# Substitutions in a minibinder against a phage methyltransferase domain protein

The target is a methyltransferase domain containing protein from an uncultured Caudovirales phage: MTLREIIAKYDINGHEKDGGTDKDTFHSYIELYEQLLAPFVDKAITLVEIGIQYGGSMLLWQDYLPKAQFIFVDNVNCISPRILDHLDPSRTSLLFQDAYSEISANAVSRIADSGLPGGIDFIIDDGPHTLQSQIDFLRLYLPSLNKGGVALIEDVQDVQWFAHLEWEVKNAGSEFALEFAFERVDLRHVKGRYDDLVFVVKRL

The starting design is a helical minibinder of 81 residues: RRRRRRSDKDEDEEEEIEETFELNALINILFIKAIRLARDRGDTESLEEVTKLMKEFYRDASEDQEEIIEKLEELYEKARR

The predicted pose of the binder on its target:
């Protein structure tokens, strides 16, 4: 099932829908996600998403990745009751706390390590979209990324931010003796959105 | 007269936040363990009880974390038998 088919299945296309997600309405991210998630579709992995708001993206990942475990983090519990009714609790962990702290990063790591095989295979920053939060995301969560794993930052607000994010990846690589590749993904031409900029990091 | 610093109040609030975050991690780990144990034993009744408790907890984020932990520990101990 494609991501767009899942969006249609749950009637979650856009913020006007109860619990909807904007990944295919306001933003142009669906094809990118299908490309990045393709290696993981049939694997027992852990996916983390920071910033779930009304919860629509949880159903998106839940159906696209039938063997995955999930950790979702948001500062406030705004999950639509309709979304919660469809959620598979046996594969889902929810944290309602500030994701951009060492305590929260440690909590996410501990929960991920309780899963099989442990660690984080895919992590998404869909939080407040500030430069500092995106820097903190990389500093706090890259050390928990498994080999072959992917970290993704949605909604980079300015192309000049990429240089700062890249520097943080290099710092993490040096500090933890890890190897990372990164990519700037510019999708502003698809829907004309100034912030359809994505930063992708892969642990080698 | 001893002055009570604002930092004492801030430190107490910070400790409460840290305790809340630590309990959130524990609750999620307990959910994972209880679900696995129930599944490994084919205990569909315990699986339904844990699922119901998880939905209750997520619908009411103001629920007492220690009360949820106690309920989960009871369900885990029951499932271990």
């Amino acid at each position: 099932m494609t991501l767009r088919e899942i969006i249609a299945k749950y009637d979650i296309n856009g913020h006007e829908k109860d619990g909807g997600t904007d990944k295919d309405t306001f933003h142009s991210y669906i094809e990118l996600y299908e490309q990045l998630l393709a290696p993981f579709v049939d694997k027992a992995i852990t996916l983390v998403e920071i910033g779930i708001q009304y919860g629509g993206s949880m159903l998106l990942w839940q159906d696209y990745l039938p063997k995955a475990q999930f950790i979702f983090v948001d500062n406030v519990n705004c999950i639509s009751p309709r979304i919660l009714d469809h959620l598979d609790p046996s594969r889902t962990s929810l944290l309602f706390q500030d994701a951009y702290s060492e305590i929260s990063a440690n909590a996410v790591s501990r929960i991920a390590d309780s899963g099989l095989p442990g660690g984080i295979d895919f992590i998404i920053d869909d939080g407040p979209h500030t430069l500092q939060s995106q820097i903190d995301f990389l500093r706090l969560y890259l050390p928990s990324l498994n080999k072959g794993g992917v970290a993704l930052i949605e909604d980079v607000q300015d192309v000049q931010w990429f240089a700062h994010l890249e520097w943080e990846v290099k710092n993490a690589g040096s500090e933890f003796a890890l190897e990372f590749a990164f990519e700037r993904v510019d999708l502003r031409h698809v829907k004309g959105r100034y912030d359809d900029l994505v930063f992708v990091v892969k642990r080698l | 007269r001893r002055r009570r610093r604002r930092s004492d109040k801030d430190e107490d609030e910070e400790e409460e936040i840290e305790e809340t975050f630590e309990l959130n991690a524990l609750i999620n780990i307990l959910f994972i363990k209880a679900i696995r144990l129930a599944r490994d034993r084919g205990d569909t009744e315990s699986l339904e009880e844990v699922t119901k408790l998880m939905k209750e907890f997520y619908r009411d984020a103001s629920e007492d974390q220690e009360e949820i932990i106690e309920k989960l520990e009871e369900l885990y101990e029951k499932a271990r038998r």

The site centers on a target strand running from Thr92 to Phe96. The binder's first helix meets this strand, the adjoining Gln97 and a target helix bearing Ile103, Ala107, Arg110 and Ile111. Its second helix reaches target Leu84, Asp85, Pro89 and Leu94. All structures and binding effects here are computed, and none has been measured. Each candidate is compared with its parent, the best design up to that point.

1. What happens when binder Phe21 to Trp is combined with Asn28 to Arg? Phe21 rests against target Gln97 and Ile103, while Asn28 touches target Ser93 and Ile111 and hydrogen-bonds to the Leu94 backbone. Predicted binding is greatly reduced, and the starting design remains the parent. No reliable bound arrangement emerges. Arginine may be too long to replace asparagine against the strand, but either substitution could be responsible.

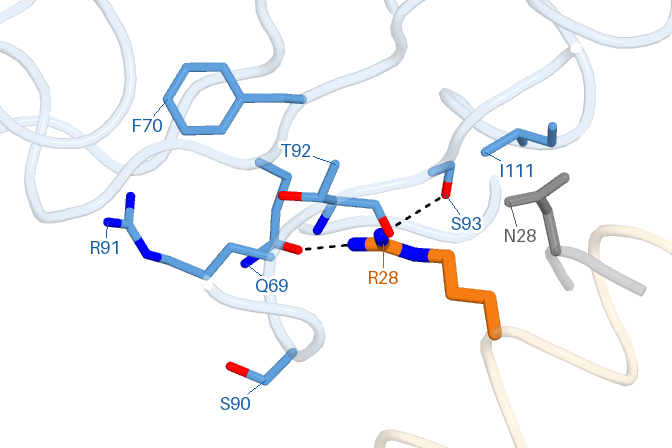
Binder Asn28 to Arg, with the old side chain in gray, the new one in orange, and target residues including Thr92, Ser93 and Ile111 in blue. Here and below, any dashes link polar atoms that lie close in one sampled model; a bond that most other predictions lack is treated as absent in the text.

2. Binder Ala25 touches target Ala107, so what does Ala25 to Glu do? This candidate outperforms the parent in silico and takes its place. Glutamate keeps the Ala107 contact and lies against target Arg110, forming a salt bridge, while binder Glu22 loses its own bridge to that arginine. At target Pro89, binder Phe31 gains a contact and Met54 loses one. Position 25 is probably the better place from which to offer Arg110 a negative charge.

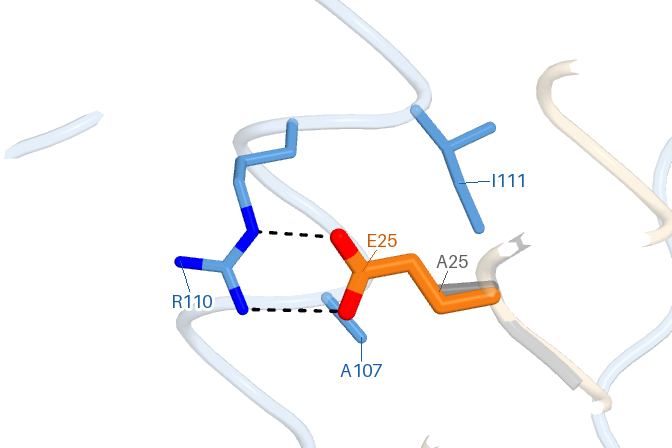
Binder Ala25 to Glu beside target Ala107, Arg110 and Ile111.

3. How does binder Phe21 to Glu fare, exchanging the ring against target Gln97 and Ile103 for an acid? Predicted binding is improved, and Glu21 is carried forward. It touches the same target residues, so the contacts do not explain the gain. They do suggest that this patch needs no aromatic ring.

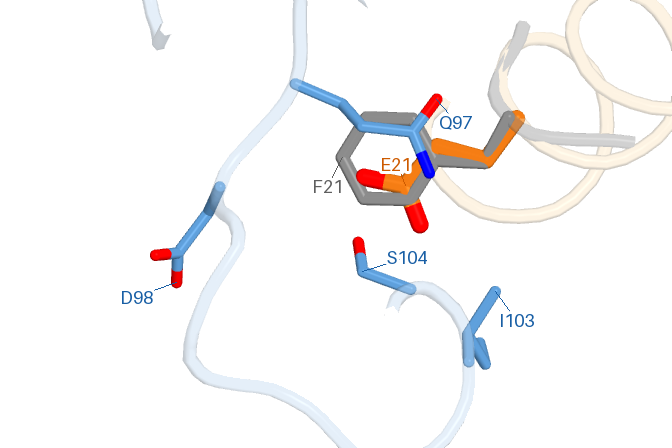
Binder Phe21 to Glu with target Gln97, Asp98, Ile103 and Ser104.

4. What follows from binder Tyr58 to Phe? The tyrosine lies against target Leu94 and Phe96, its hydroxyl bonds to the Leu94 backbone, and its own backbone bonds to target Asn77. Predicted binding is essentially unchanged, and the parent keeps tyrosine. Phenylalanine retains the Asn77 bond and touches target Leu87, Pro89, Thr92 and Leu94. This altered packing may make up for the missing hydroxyl.

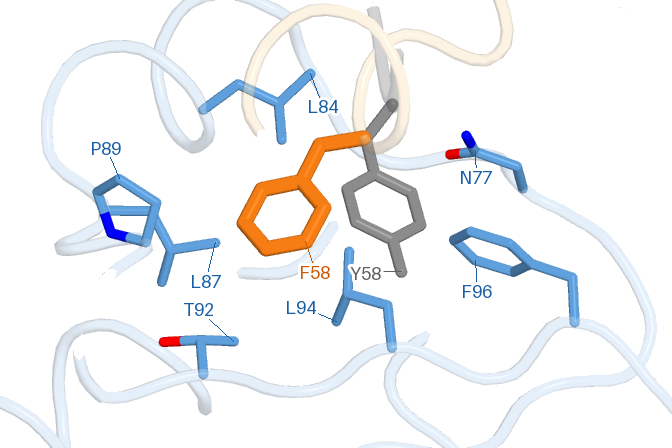
Binder Tyr58 to Phe among target residues including Asn77, Leu87, Pro89 and Leu94.

5. Binder Glu21 touches target Gln97 and Ile103, and binder Ile35 touches target Ser90. What comes of Glu21 to His together with Ile35 to Met? The pair underperforms in silico by a wide margin and is dropped. Histidine keeps the same neighbors, and methionine reaches target Pro89 as well as Ser90. These contacts do not account for the loss or show which substitution causes it.

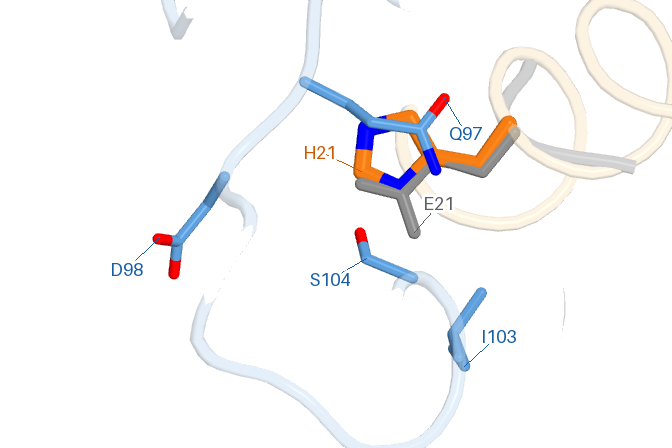
Binder Glu21 to His near target Gln97 and Ile103.

6. What is the effect of binder Arg36 to Leu, where arginine hydrogen-bonds to the backbone of target Ser114? Predicted binding is sharply reduced, so Arg36 stays. The candidate cannot be placed on the target with confidence. A leucine side chain cannot form hydrogen bonds, which suggests that this end of the target helix needs a polar partner.

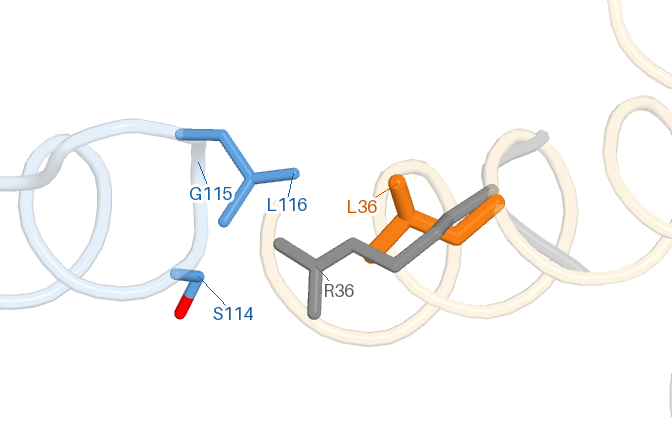
Binder Arg36 to Leu, laid onto the parent's pose, with target Ser114, Gly115 and Leu116.

7. Binder Asn24 hydrogen-bonds to target Gln97. How does Asn24 to His compare? It falls far short of the parent in silico and is set aside. Histidine only grazes target Leu95, Phe96 and Gln97, and binder Lys55 loses a bond to the backbone of target Asp85. The ring probably cannot put its polar atoms where the small amide does.

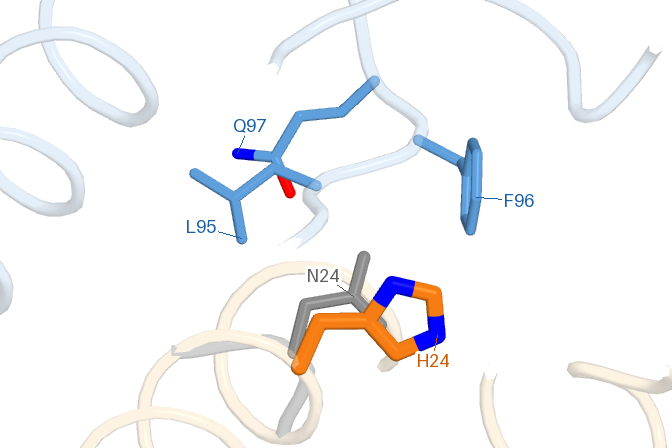
Binder Asn24 to His alongside target Leu95, Phe96 and Gln97.

8. In the current parent, binder Met54 nestles against target Pro89 and Leu94. What does Met54 to Asp bring? Predicted binding is greatly reduced, and methionine is retained. The modelled complex is too uncertain to show new contacts. A likely reason is that aspartate puts a short, charged group against nonpolar residues that offer little in return for the water it must shed.

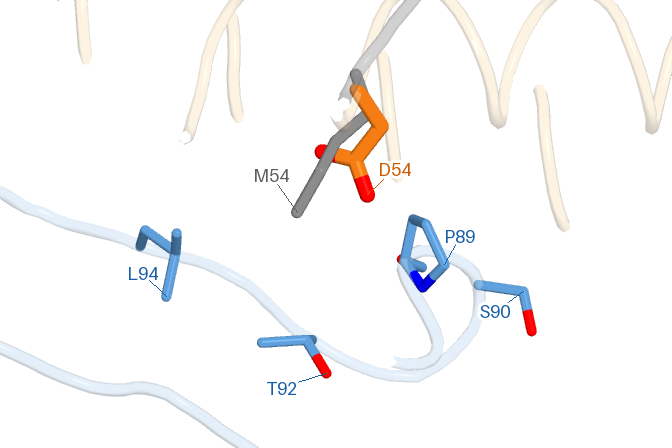
Binder Met54 to Asp, laid onto the parent's pose, with target Pro89, Ser90, Thr92 and Leu94.

9. What if binder Glu21 to Thr accompanies Glu25 to His? Glu21 meets target Gln97 and Ile103, while Glu25 touches target Ala107 and forms the salt bridge with Arg110. The candidate underperforms heavily in silico, and both glutamates stay. Threonine keeps the same neighbors, and histidine adds target Ile111 but makes a hydrogen bond to Arg110 in place of the bridge. Binder Asn24 and Tyr58 also lose their bonds to target Gln97 and Leu94, respectively. Lost charge pairing and a disturbed fit may both contribute, though neither substitution is tested alone.

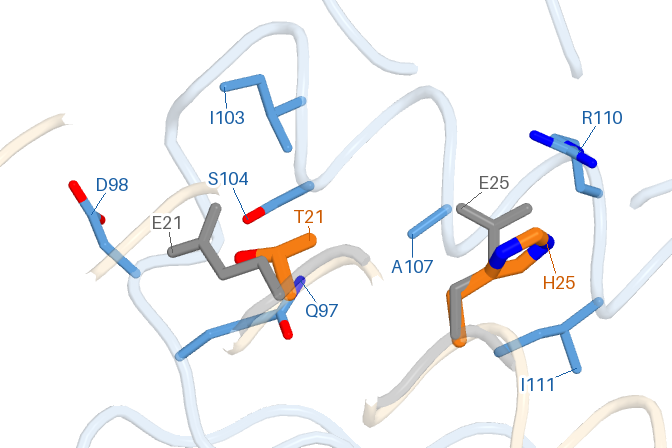
Binder Glu21 to Thr and Glu25 to His, with target residues including Gln97, Ile103, Ala107 and Arg110.

10. Binder Asn24 bonds to target Gln97, and binder Glu25 pairs with target Arg110. How do Asn24 to Lys and Glu25 to Asp fare together? Predicted binding is much reduced, and neither is kept. No dependable complex is predicted. Lysine may be too long for its position, or aspartate too short to reach the arginine, and this candidate cannot distinguish the two.

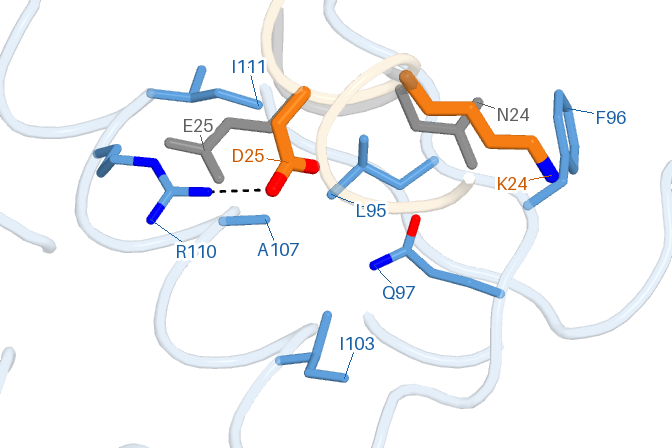
Binder Asn24 to Lys and Glu25 to Asp, with target residues including Gln97, Ala107 and Arg110.

11. What about binder Tyr58 to Glu, replacing the ring that lies against target Leu94 and Phe96 and bonds to the Leu94 backbone? This candidate underperforms severely in silico and is discarded. Its position on the target is uncertain. Since phenylalanine is tolerated here, the likely problem is the exchange of a large ring for a charge beside hydrophobic residues, more than the loss of the hydroxyl.

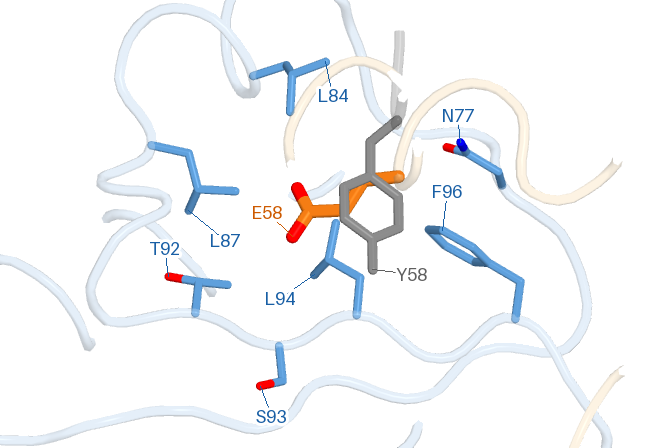
Binder Tyr58 to Glu, laid onto the parent's pose, near target Asn77, Leu84, Leu94 and Phe96.

12. Binder Asn24 and Asn28 hydrogen-bond to target Gln97 and the Leu94 backbone, respectively. What results from Asn24 to Thr with Asn28 to Arg? Predicted binding is strongly reduced, leaving the parent in place. No trustworthy contacts can be read. Both candidates containing Arg28 behave this way, which casts suspicion on it, but each also carries another substitution.

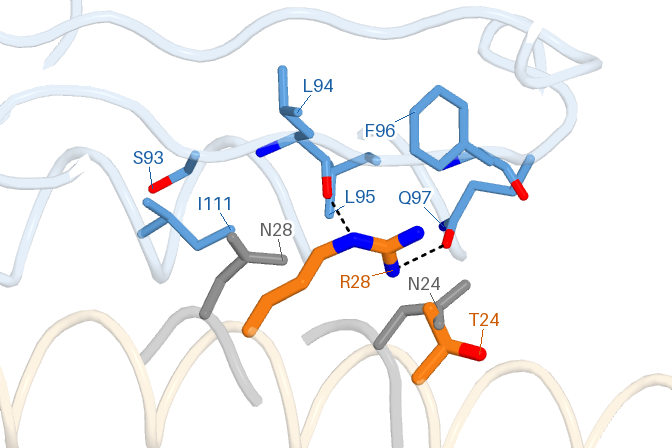
Binder Asn24 to Thr and Asn28 to Arg, with target Ser93 through Gln97 and Ile111.

13. How does the design respond to binder Arg36 to Gln plus Arg59 to Tyr? Arg36 bonds to the backbone of target Ser114, while Arg59 touches target Leu84 and forms a salt bridge with Asp85. Predicted binding is about the same, and the parent stands. Glutamine preserves the Ser114 bond. Tyrosine still touches Leu84, but the bridge disappears, as does the bond from binder Lys55 to the Asp85 backbone. Set beside the leucine result, this suggests that position 36 needs a hydrogen bond more than a charge, although the two substitutions could offset each other.

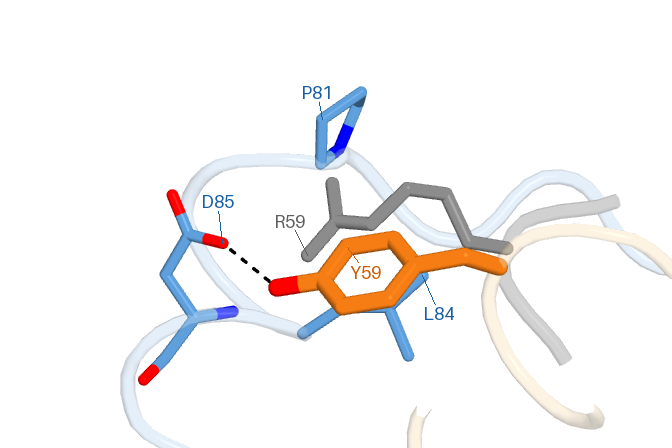
Binder Arg59 to Tyr beside target Pro81, Leu84 and Asp85.

14. Binder Thr51 touches target Pro89 and Ser90, whereas Tyr76, in the binder's third helix, has no lasting target contact. What do Thr51 to Lys and Tyr76 to Leu do together? The candidate outperforms its parent in silico, and both substitutions are carried forward. Lys51 touches only Pro89, Leu76 makes no consistent target contact, and binder Met54 now also reaches target Thr92. Closer packing around Met54 or an effect within the binder's fold might be responsible, but neither substitution can be credited alone.

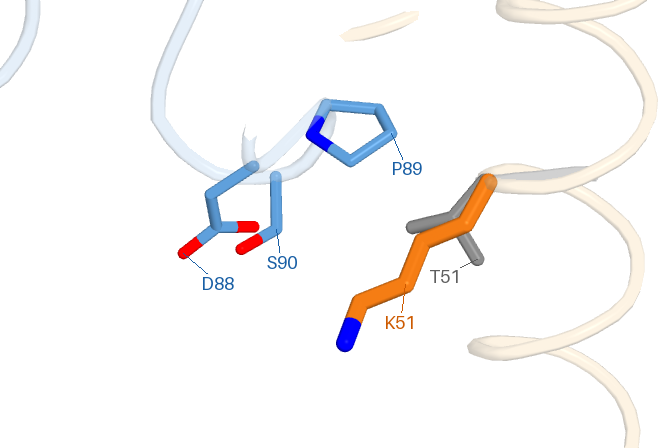
Binder Thr51 to Lys with target Asp88, Pro89 and Ser90.

15. What happens with binder Asn28 to Asp and Tyr58 to His? Both original side chains bond to the backbone of target Leu94, with Asn28 touching target Ser93 and Ile111, and Tyr58 touching Leu94 and Phe96. Predicted binding is greatly reduced, and the pair is rejected. No convincing bound arrangement is found. Aspartate lacks the amide's hydrogen-bond donor, and histidine is smaller and more polar than tyrosine or phenylalanine, so either could spoil the fit against the strand.

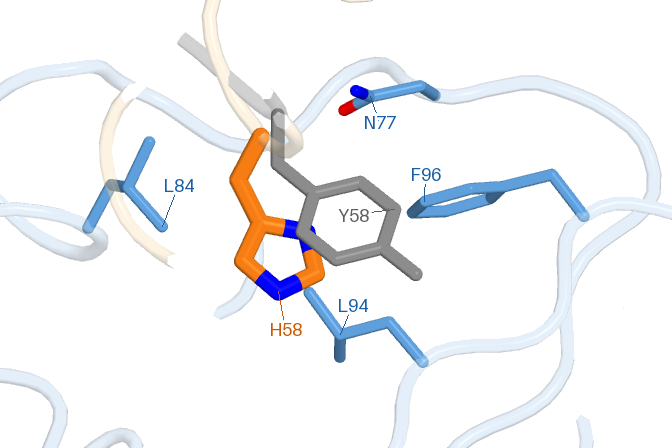
Binder Tyr58 to His, laid onto the parent's pose, with target Asn77, Leu84, Leu94 and Phe96.

16. Binder Asn24 now touches target Leu95 as well as bonding to Gln97. What does Asn24 to Gln, one carbon longer, do? It underperforms in silico, so asparagine stays. Glutamine keeps those contacts, touches target Phe96 and bonds to its backbone. Elsewhere, binder Ile29 reaches target Ser114, and binder Tyr58 gains a bond to the backbone of target Thr92 but leaves Phe96. Binder Met54 loses Thr92, and binder Lys55 loses its bond to the backbone of target Leu87. The extra length may shift the interface at a cost that outweighs the new bonds.

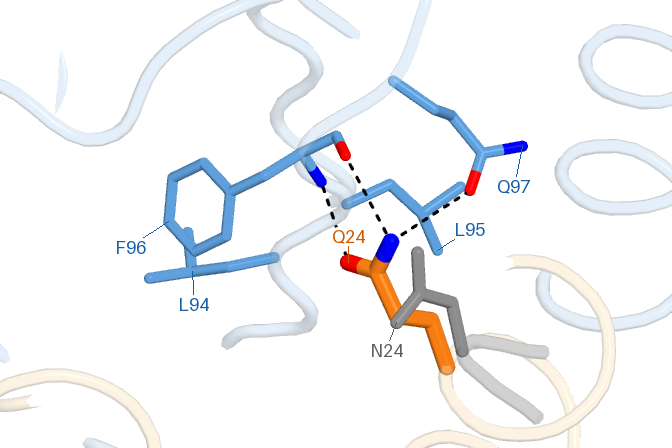
Binder Asn24 to Gln alongside target Leu94, Leu95, Phe96 and Gln97.

17. Where binder Ile35 rests against target Ser90, how does Ile35 to Tyr fare? Predicted binding is reduced, and isoleucine is kept. Tyrosine still touches Ser90, but binder Arg39 loses its hydrogen bond to that serine, and binder Lys55 loses its bond to the backbone of target Leu87. The larger ring may crowd this target loop.

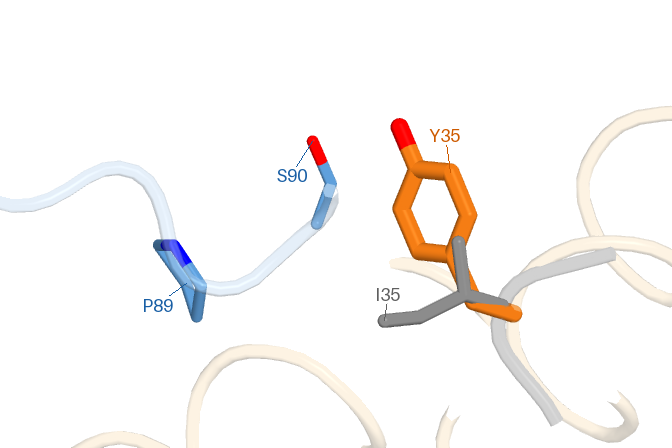
Binder Ile35 to Tyr next to target Pro89 and Ser90.

18. What comes of binder Asp40 to Ala, at a first-helix position with no persistent target contact? Predicted binding is effectively unchanged, and the parent is retained. Alanine also makes no regular contact, which probably explains why removing this charge matters so little.

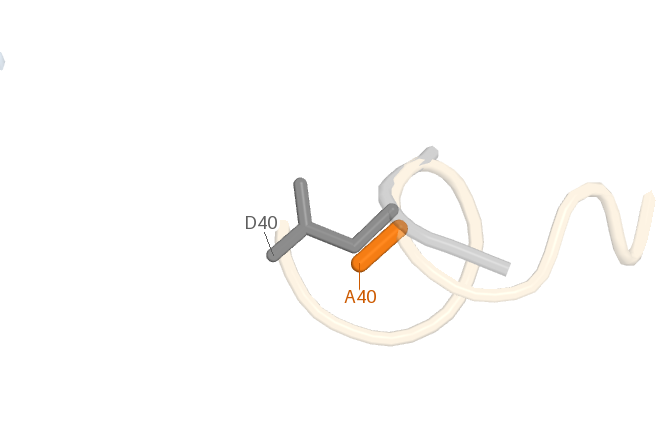
Binder Asp40 to Ala, with no target residue close enough to be drawn.

The best design overall is candidate 14, which carries Phe21 to Glu, Ala25 to Glu, Thr51 to Lys and Tyr76 to Leu, and far outperforms the starting design in silico: RRRRRRSDKDEDEEEEIEETEELNELINILFIKAIRLARDRGDTESLEEVKKLMKEFYRDASEDQEEIIEKLEELLEKARR

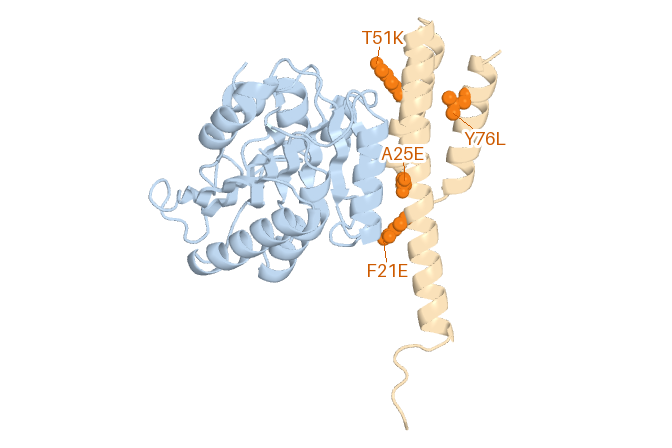
The final complex, with the target in pale blue, the binder in pale orange and the side chains that differ from the start as orange spheres.

Against this target, the predictions favor a binder that meets the strand region with small amides and hydrophobic side chains. Binder Asn24 bonds to target Gln97, and binder Asn28 to the backbone of target Leu94. Even glutamine underperforms at position 24, while the evidence for position 28 comes only from paired substitutions. Binder Met54 and either Tyr or Phe at position 58 cover the nonpolar patch around target Pro89 and Leu94.

Along the target helix, the predictions favor glutamate at binder position 25 to pair with target Arg110, glutamate at 21 beside target Gln97 and Ile103, and a hydrogen-bond donor such as Arg or Gln at 36 for the backbone of target Ser114. Binder Lys51 and Leu76 are favored as a pair, while the charges at binder positions 40 and 59 appear less important. The changes to avoid, according to these predictions, are acids at binder positions 54 and 58, a nonpolar side chain at 36, a bulky ring at 35 and larger replacements for Asn24.